# Shaping a helical minibinder against a Bacillales glyoxalase superfamily protein

The target is a glyoxalase superfamily protein from Bacillales, or possibly one domain of it. Its site is built mostly from loops, with a few strand residues, and mixes aromatic rings and prolines with charged side chains.

Target sequence: MAQFEIAGTTPILRMYDEEATKQFYTEFLEFRMDWEHRYEPDLPLYMQVSSGGCILHLSGHFGDGTPGTAVRIGVRNTEAFHDMLAAKRYKHARPGYNREERSVTLHDPSGNLLRFYEEIES

Starting binder, 88 residues: GHEGYLKYIRKEIRKALKGIISDEDIERFIALIVEFFAIMLALKEADPDSDLTDEEFEEEFTEFVKKQIKIVAAQGLYQQRLRRLRRQ

The binder's second helix lies across target F62, P67, Y16 and H107. Its third helix also meets target Y16 and F62 and reaches the loop bearing target E40 and P44. All structures and outcomes here are computed predictions, untested at the bench. Each candidate is made from the current lead, the best design so far, and compared with it.

## L32F

With L32F, the complex is predicted to weaken. Binder L32, on helix 2, rests against target F62, T66 and P67. Phenylalanine keeps F62 and P67 but loses T66, and binder F36, a turn away, comes off P67. The rigid ring may crowd its neighbour, and leucine stays.

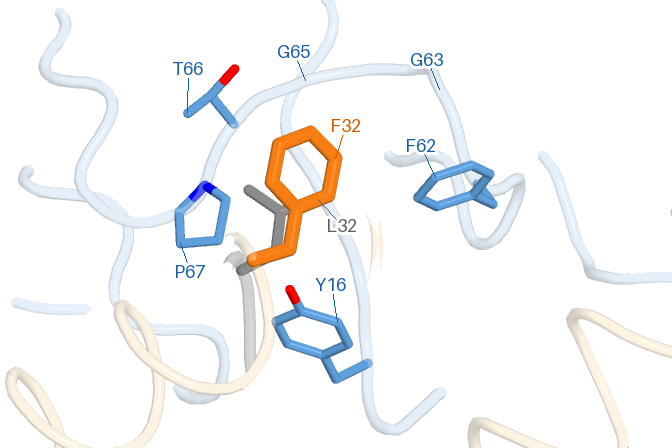
L32F near target F62, T66 and P67, with the old side chain gray, the new one orange and target residues blue. The close-ups each come from a single predicted structure, whose polar contacts are dashed; the text follows the consensus of the predictions, so the two can differ.

## D49E

The D49E candidate is modelled to bind about as well as the current lead. Binder D49 sits in a loop with no stable partner on the target. Glutamate carries the same charge one carbon farther out but only grazes target R94, and the mutation is not taken up.

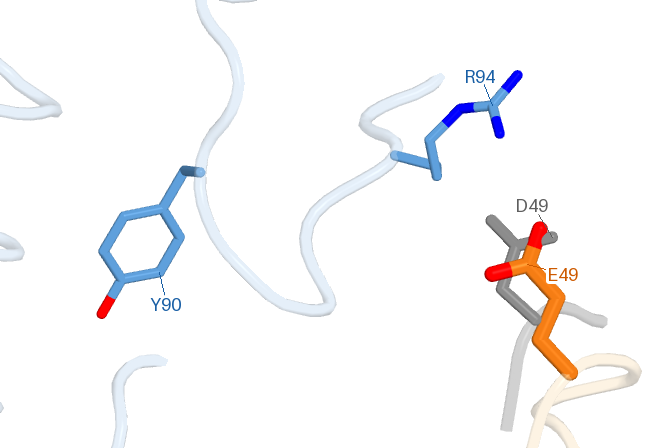
D49E with target Y90 and R94.

## E35Q

E35Q raises predicted affinity. Binder E35, on helix 2, only brushes target P67, whereas glutamine hydrogen-bonds to that residue's backbone. Proline has no backbone NH, so it offers only a carbonyl, to which an amide can donate and a charged carboxylate cannot. That bond probably outweighs the contact binder L32 loses with target F62. E35Q becomes the current lead.

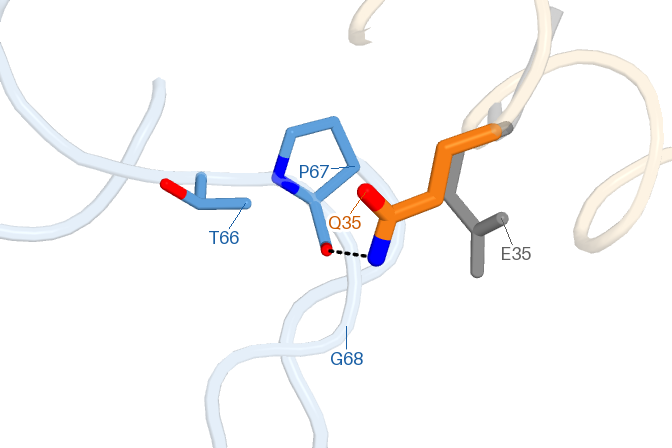
E35Q beside target T66, P67 and G68.

## Q75M/R81N

Owing to Q75M/R81N, the modelled complex weakens. On helix 3, binder Q75 lies against target H61 and F62 and hydrogen-bonds to the F62 backbone, while binder R81 forms a salt bridge with target E40. Methionine lacks the amide and settles against target L43 and P44, and the short, neutral asparagine finds no lasting partner. Binder L32 regains target F62, apparently without compensating. Either polar loss could be responsible, and neither mutation is kept.

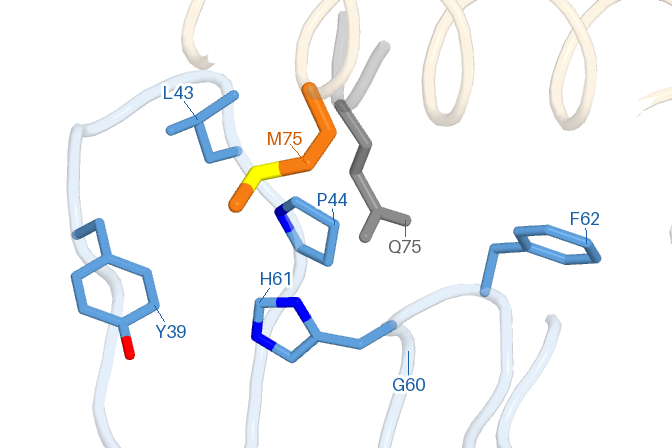
Q75M among target L43, P44, H61 and F62.

## Y8W/I71D

The Y8W/I71D candidate is predicted to be a far worse binder than the current lead. Binder position 8, on helix 1, makes no persistent target contact with either ring. Binder I71, on helix 3, leans on target P44, which aspartate hardly reaches. Trading a nonpolar contact for a charge is a plausible cause, although tryptophan could also disturb the binder's own fold. Both are dropped.

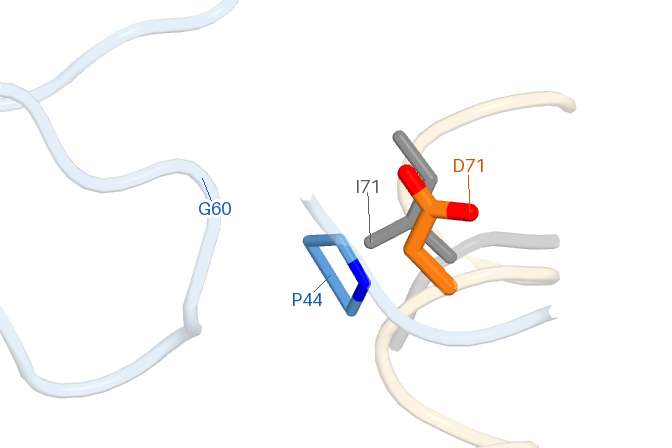
I71D with target P44 and G60.

## Q68L/Y78F

Q68L/Y78F sharply reduces predicted affinity. On helix 3 of the current lead, Q68 lies against target Y16 and hydrogen-bonds to its backbone, and Y78 rests on target E40 and L43. The mutations remove an amide and a hydroxyl, both capable of hydrogen bonding. The candidate cannot be placed reliably on the target, so its contacts are unknown and neither mutation can be singled out. The current lead stands.

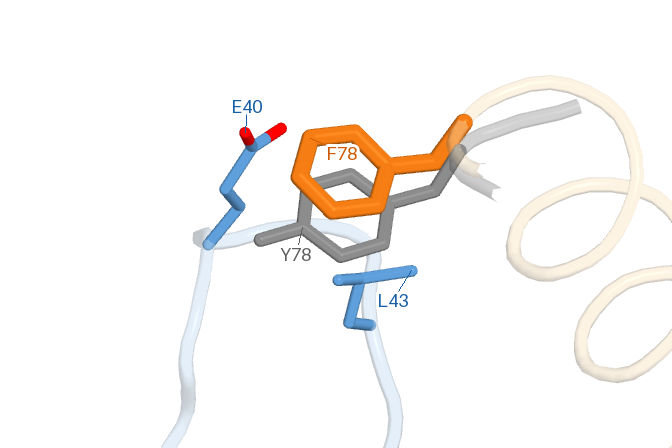
Y78F, overlaid on the earlier design's pose, with target E40 and L43.

## F29G/L32E

With F29G/L32E, the computed complex strengthens. Binder L32 had only packed against target T66 and P67. Glutamate keeps P67, forms a salt bridge with target R14, and both touches and hydrogen-bonds to target Y16. A turn earlier on helix 2, glycine gives up most of the contact binder F29 made with target F62. The new polar pairing seems the likelier source of the gain, but the mutations are not tested separately. Both join E35Q in the current lead.

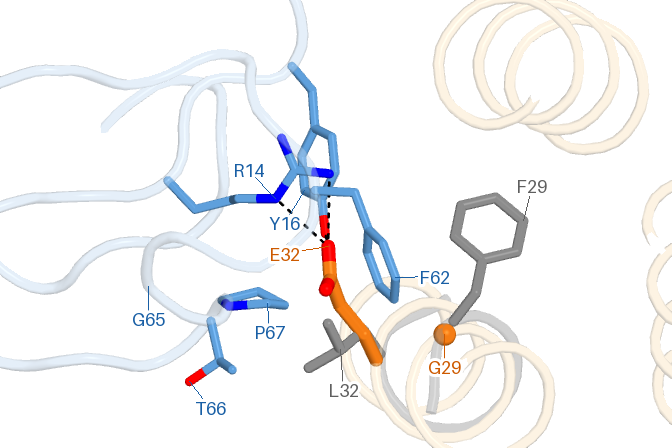
F29G/L32E with target R14, Y16, F62 and P67.

## E32Y

The E32Y candidate is expected to bind less well than the current lead. Tyrosine lies on target T66 and P67, much as leucine did, and forfeits the salt bridge to target R14 and the hydrogen bond to target Y16. Added packing between binder Q35 and target P67 does not rescue it. Together with L32F, this suggests that a carboxylate suits the position better than a ring. Glutamate stays.

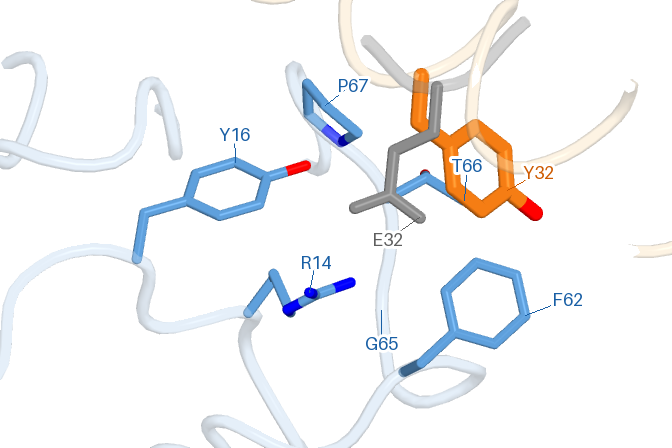
E32Y near target R14, Y16, T66 and P67.

## V72N

V72N is roughly neutral for predicted affinity. Binder V72, on helix 3, sits against target F62, which asparagine merely skims. Binder Q75 also loses its packing there, while binder E32 gains some against target R14. These shifts may offset one another, or this edge of F62 may contribute little. Valine is retained.

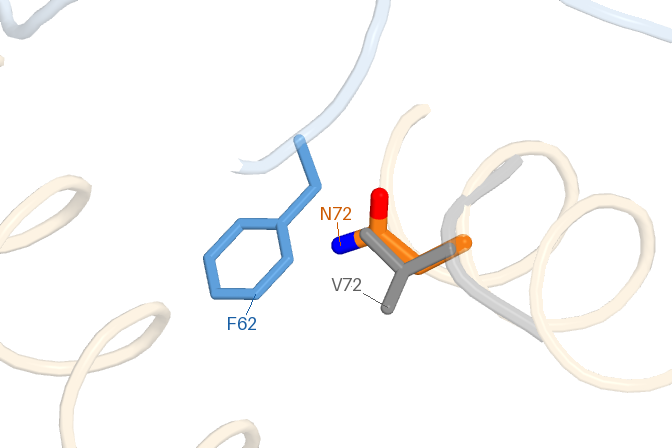
V72N beside target F62.

## Q35H/R81E

Owing to Q35H/R81E, the complex is predicted to loosen. Histidine preserves the hydrogen bond from binder position 35 to the backbone of target P67. Glutamate at binder position 81 loses the salt bridge with target E40 and now carries the same charge as that former partner. The reversal is the natural suspect, though a cost from histidine cannot be excluded. Neither goes forward.

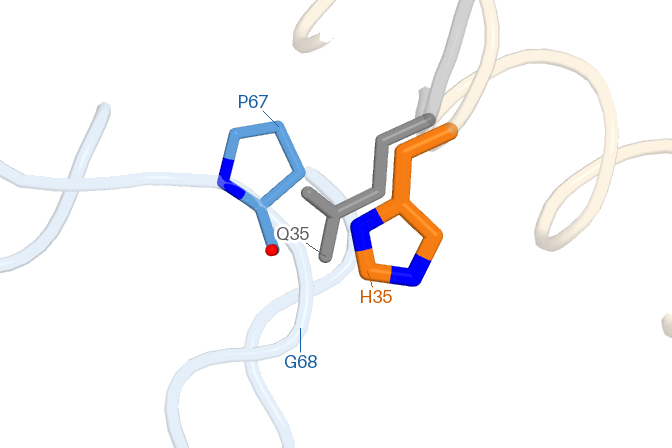
Q35H with target P67 and G68.

## I39L

The I39L candidate is modelled as a poorer binder than the current lead. Binder I39, on helix 2, packs against target P67, whereas leucine meets target G111 instead. The side chains are isomers, so shape is the likely issue: isoleucine branches nearer the backbone, which may suit the proline ring. Isoleucine stays.

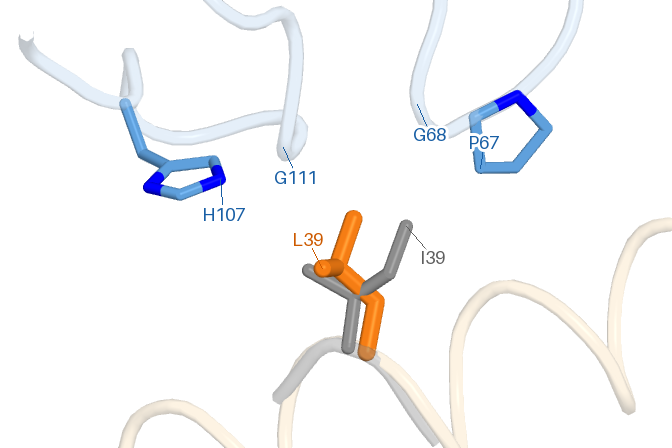
I39L among target P67, H107 and G111.

## F64L

F64L leaves computed affinity about the same. Binder F64, on helix 3, contacts target Y16, and leucine moves to target D17. Elsewhere, binder Q68 gains a hydrogen bond to target R14, and binder Q35 and A74 close against target P67 and D42, respectively. The ring appears replaceable, perhaps because of these adjustments, but the current lead keeps it.

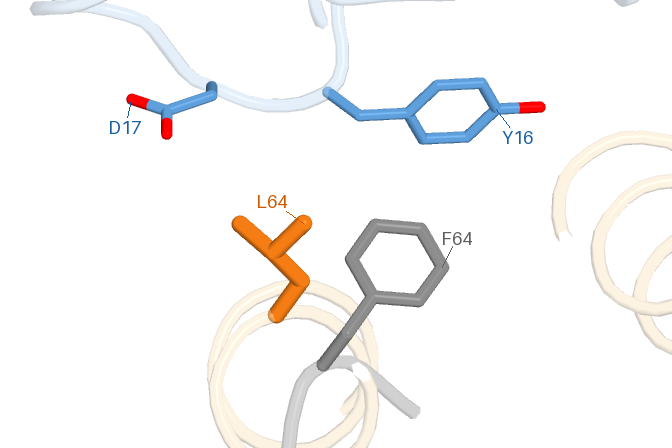
F64L with target Y16 and D17.

## I39M

With I39M, the modelled complex weakens. The longer, more flexible methionine keeps isoleucine's contact with target P67 and adds target G111, but binder L43, a turn along, loses target H107. Touching P67 thus seems insufficient, and reaching toward G111 may unsettle the seating of helix 2. The mutation is discarded.

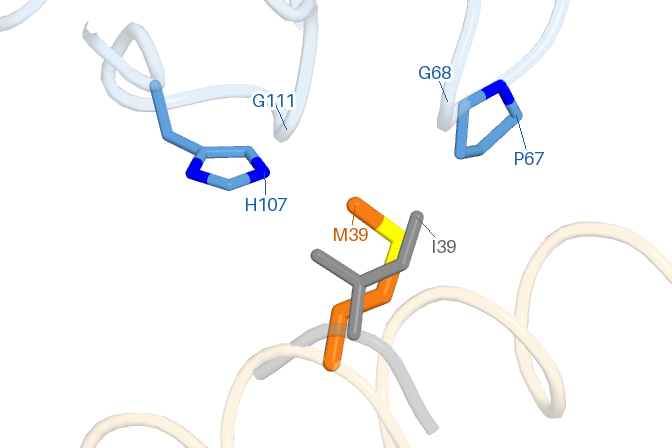
I39M near target P67, H107 and G111.

## I21Q

The I21Q candidate is predicted to bind more weakly than the current lead. Binder I21, in a loop, makes only glancing contact with target F62, and glutamine makes none that persists. So small a change does not explain the result, though isoleucine might help hold the binder's own helices together. I21 is kept.

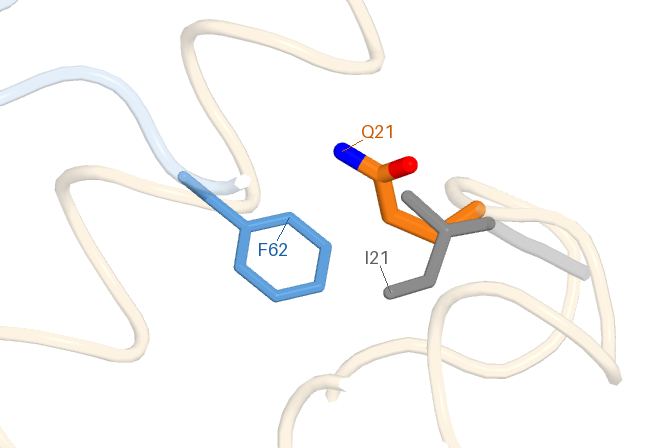
I21Q with target F62.

## I39W

I39W lowers expected affinity. Tryptophan leaves target P67 and spreads over target H107, P109 and G111, while binder F36 loses target P67 and binder L43 loses target H107. The large ring seems to gain its contacts at its neighbours' expense. Like leucine and methionine, it extends toward target G111 and fares worse than isoleucine, which remains.

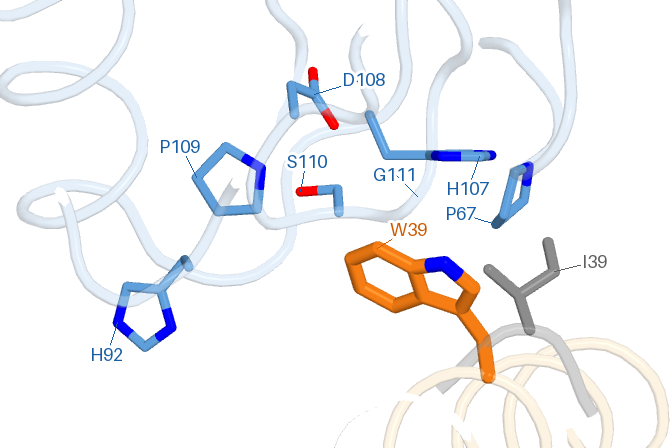
I39W among target P67, H107, P109 and G111.

## F36W

With F36W, the complex is predicted to hold about as before. Binder F36, on helix 2, touches target Y16, P67 and S110, and tryptophan adds target R14 and M15. Binder E32, Q35 and M40 gain packing against target F62, P67 and Y16, respectively. However, binder E32 loses both its hydrogen bond and its packing with target Y16, and binder L43 comes off target H107. Gains and losses apparently cancel, and phenylalanine stays.

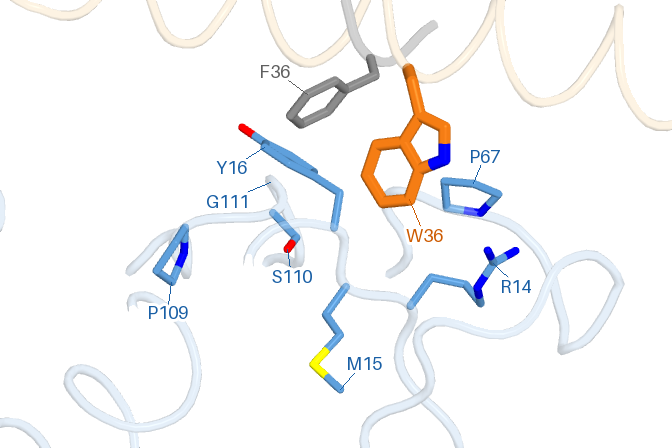
F36W with target R14, M15, Y16, P67 and S110.

## D49E with F29G/L32E/E35Q in place

In this background, the D49E candidate is modelled as a better binder than the current lead. Here the binder's loop residue D49 forms a salt bridge with target R94, while glutamate has no settled target contact, so the contacts do not explain the gain. The same mutation was neutral in the starting design, which suggests that its effect depends on context. It is carried forward.

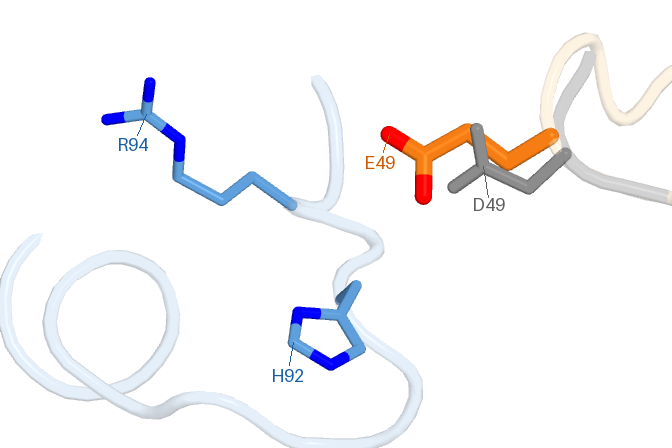
D49E with target H92 and R94.

## The resulting design

The best design overall is F29G/L32E/E35Q/D49E. It is predicted to bind far better than the starting design, and its interface is modelled with confidence.

Final sequence: GHEGYLKYIRKEIRKALKGIISDEDIERGIAEIVQFFAIMLALKEADPESDLTDEEFEEEFTEFVKKQIKIVAAQGLYQQRLRRLRRQ

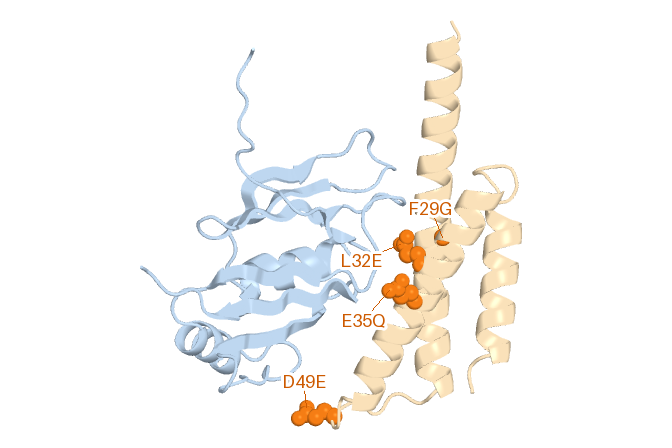
The whole final complex, with the target pale blue, the binder pale orange and side chains that differ from the start as orange spheres.

## What this target wants from a binder

The predictions favor close nonpolar packing around target P67, Y16 and F62, combined with polar groups that have specific partners. On binder helix 2, that means glutamate at 32 for target R14 and Y16, a hydrogen-bond donor such as glutamine at 35 for the target P67 backbone, and isoleucine at 39. Either phenylalanine or tryptophan serves at 36, and binder L43 covers target H107.

On binder helix 3, they favor keeping Q68 against target Y16, I71 on target P44, Q75 bonded to the target F62 backbone, and Y78 and R81 at target E40, although these positions were changed only in double mutants. Binder positions 64 and 72 are more forgiving, accepting leucine and asparagine, respectively. In the binder's loops, I21 and E49 are preferred for reasons the contacts leave open.

The predictions argue against aromatic rings at binder position 32 and against reshaping or enlarging I39. More tentatively, they discourage placing an acid beside target P44 or giving up the salt bridge to target E40. Reaching more of the target brings no predicted benefit here when it costs neighbouring residues their own contacts.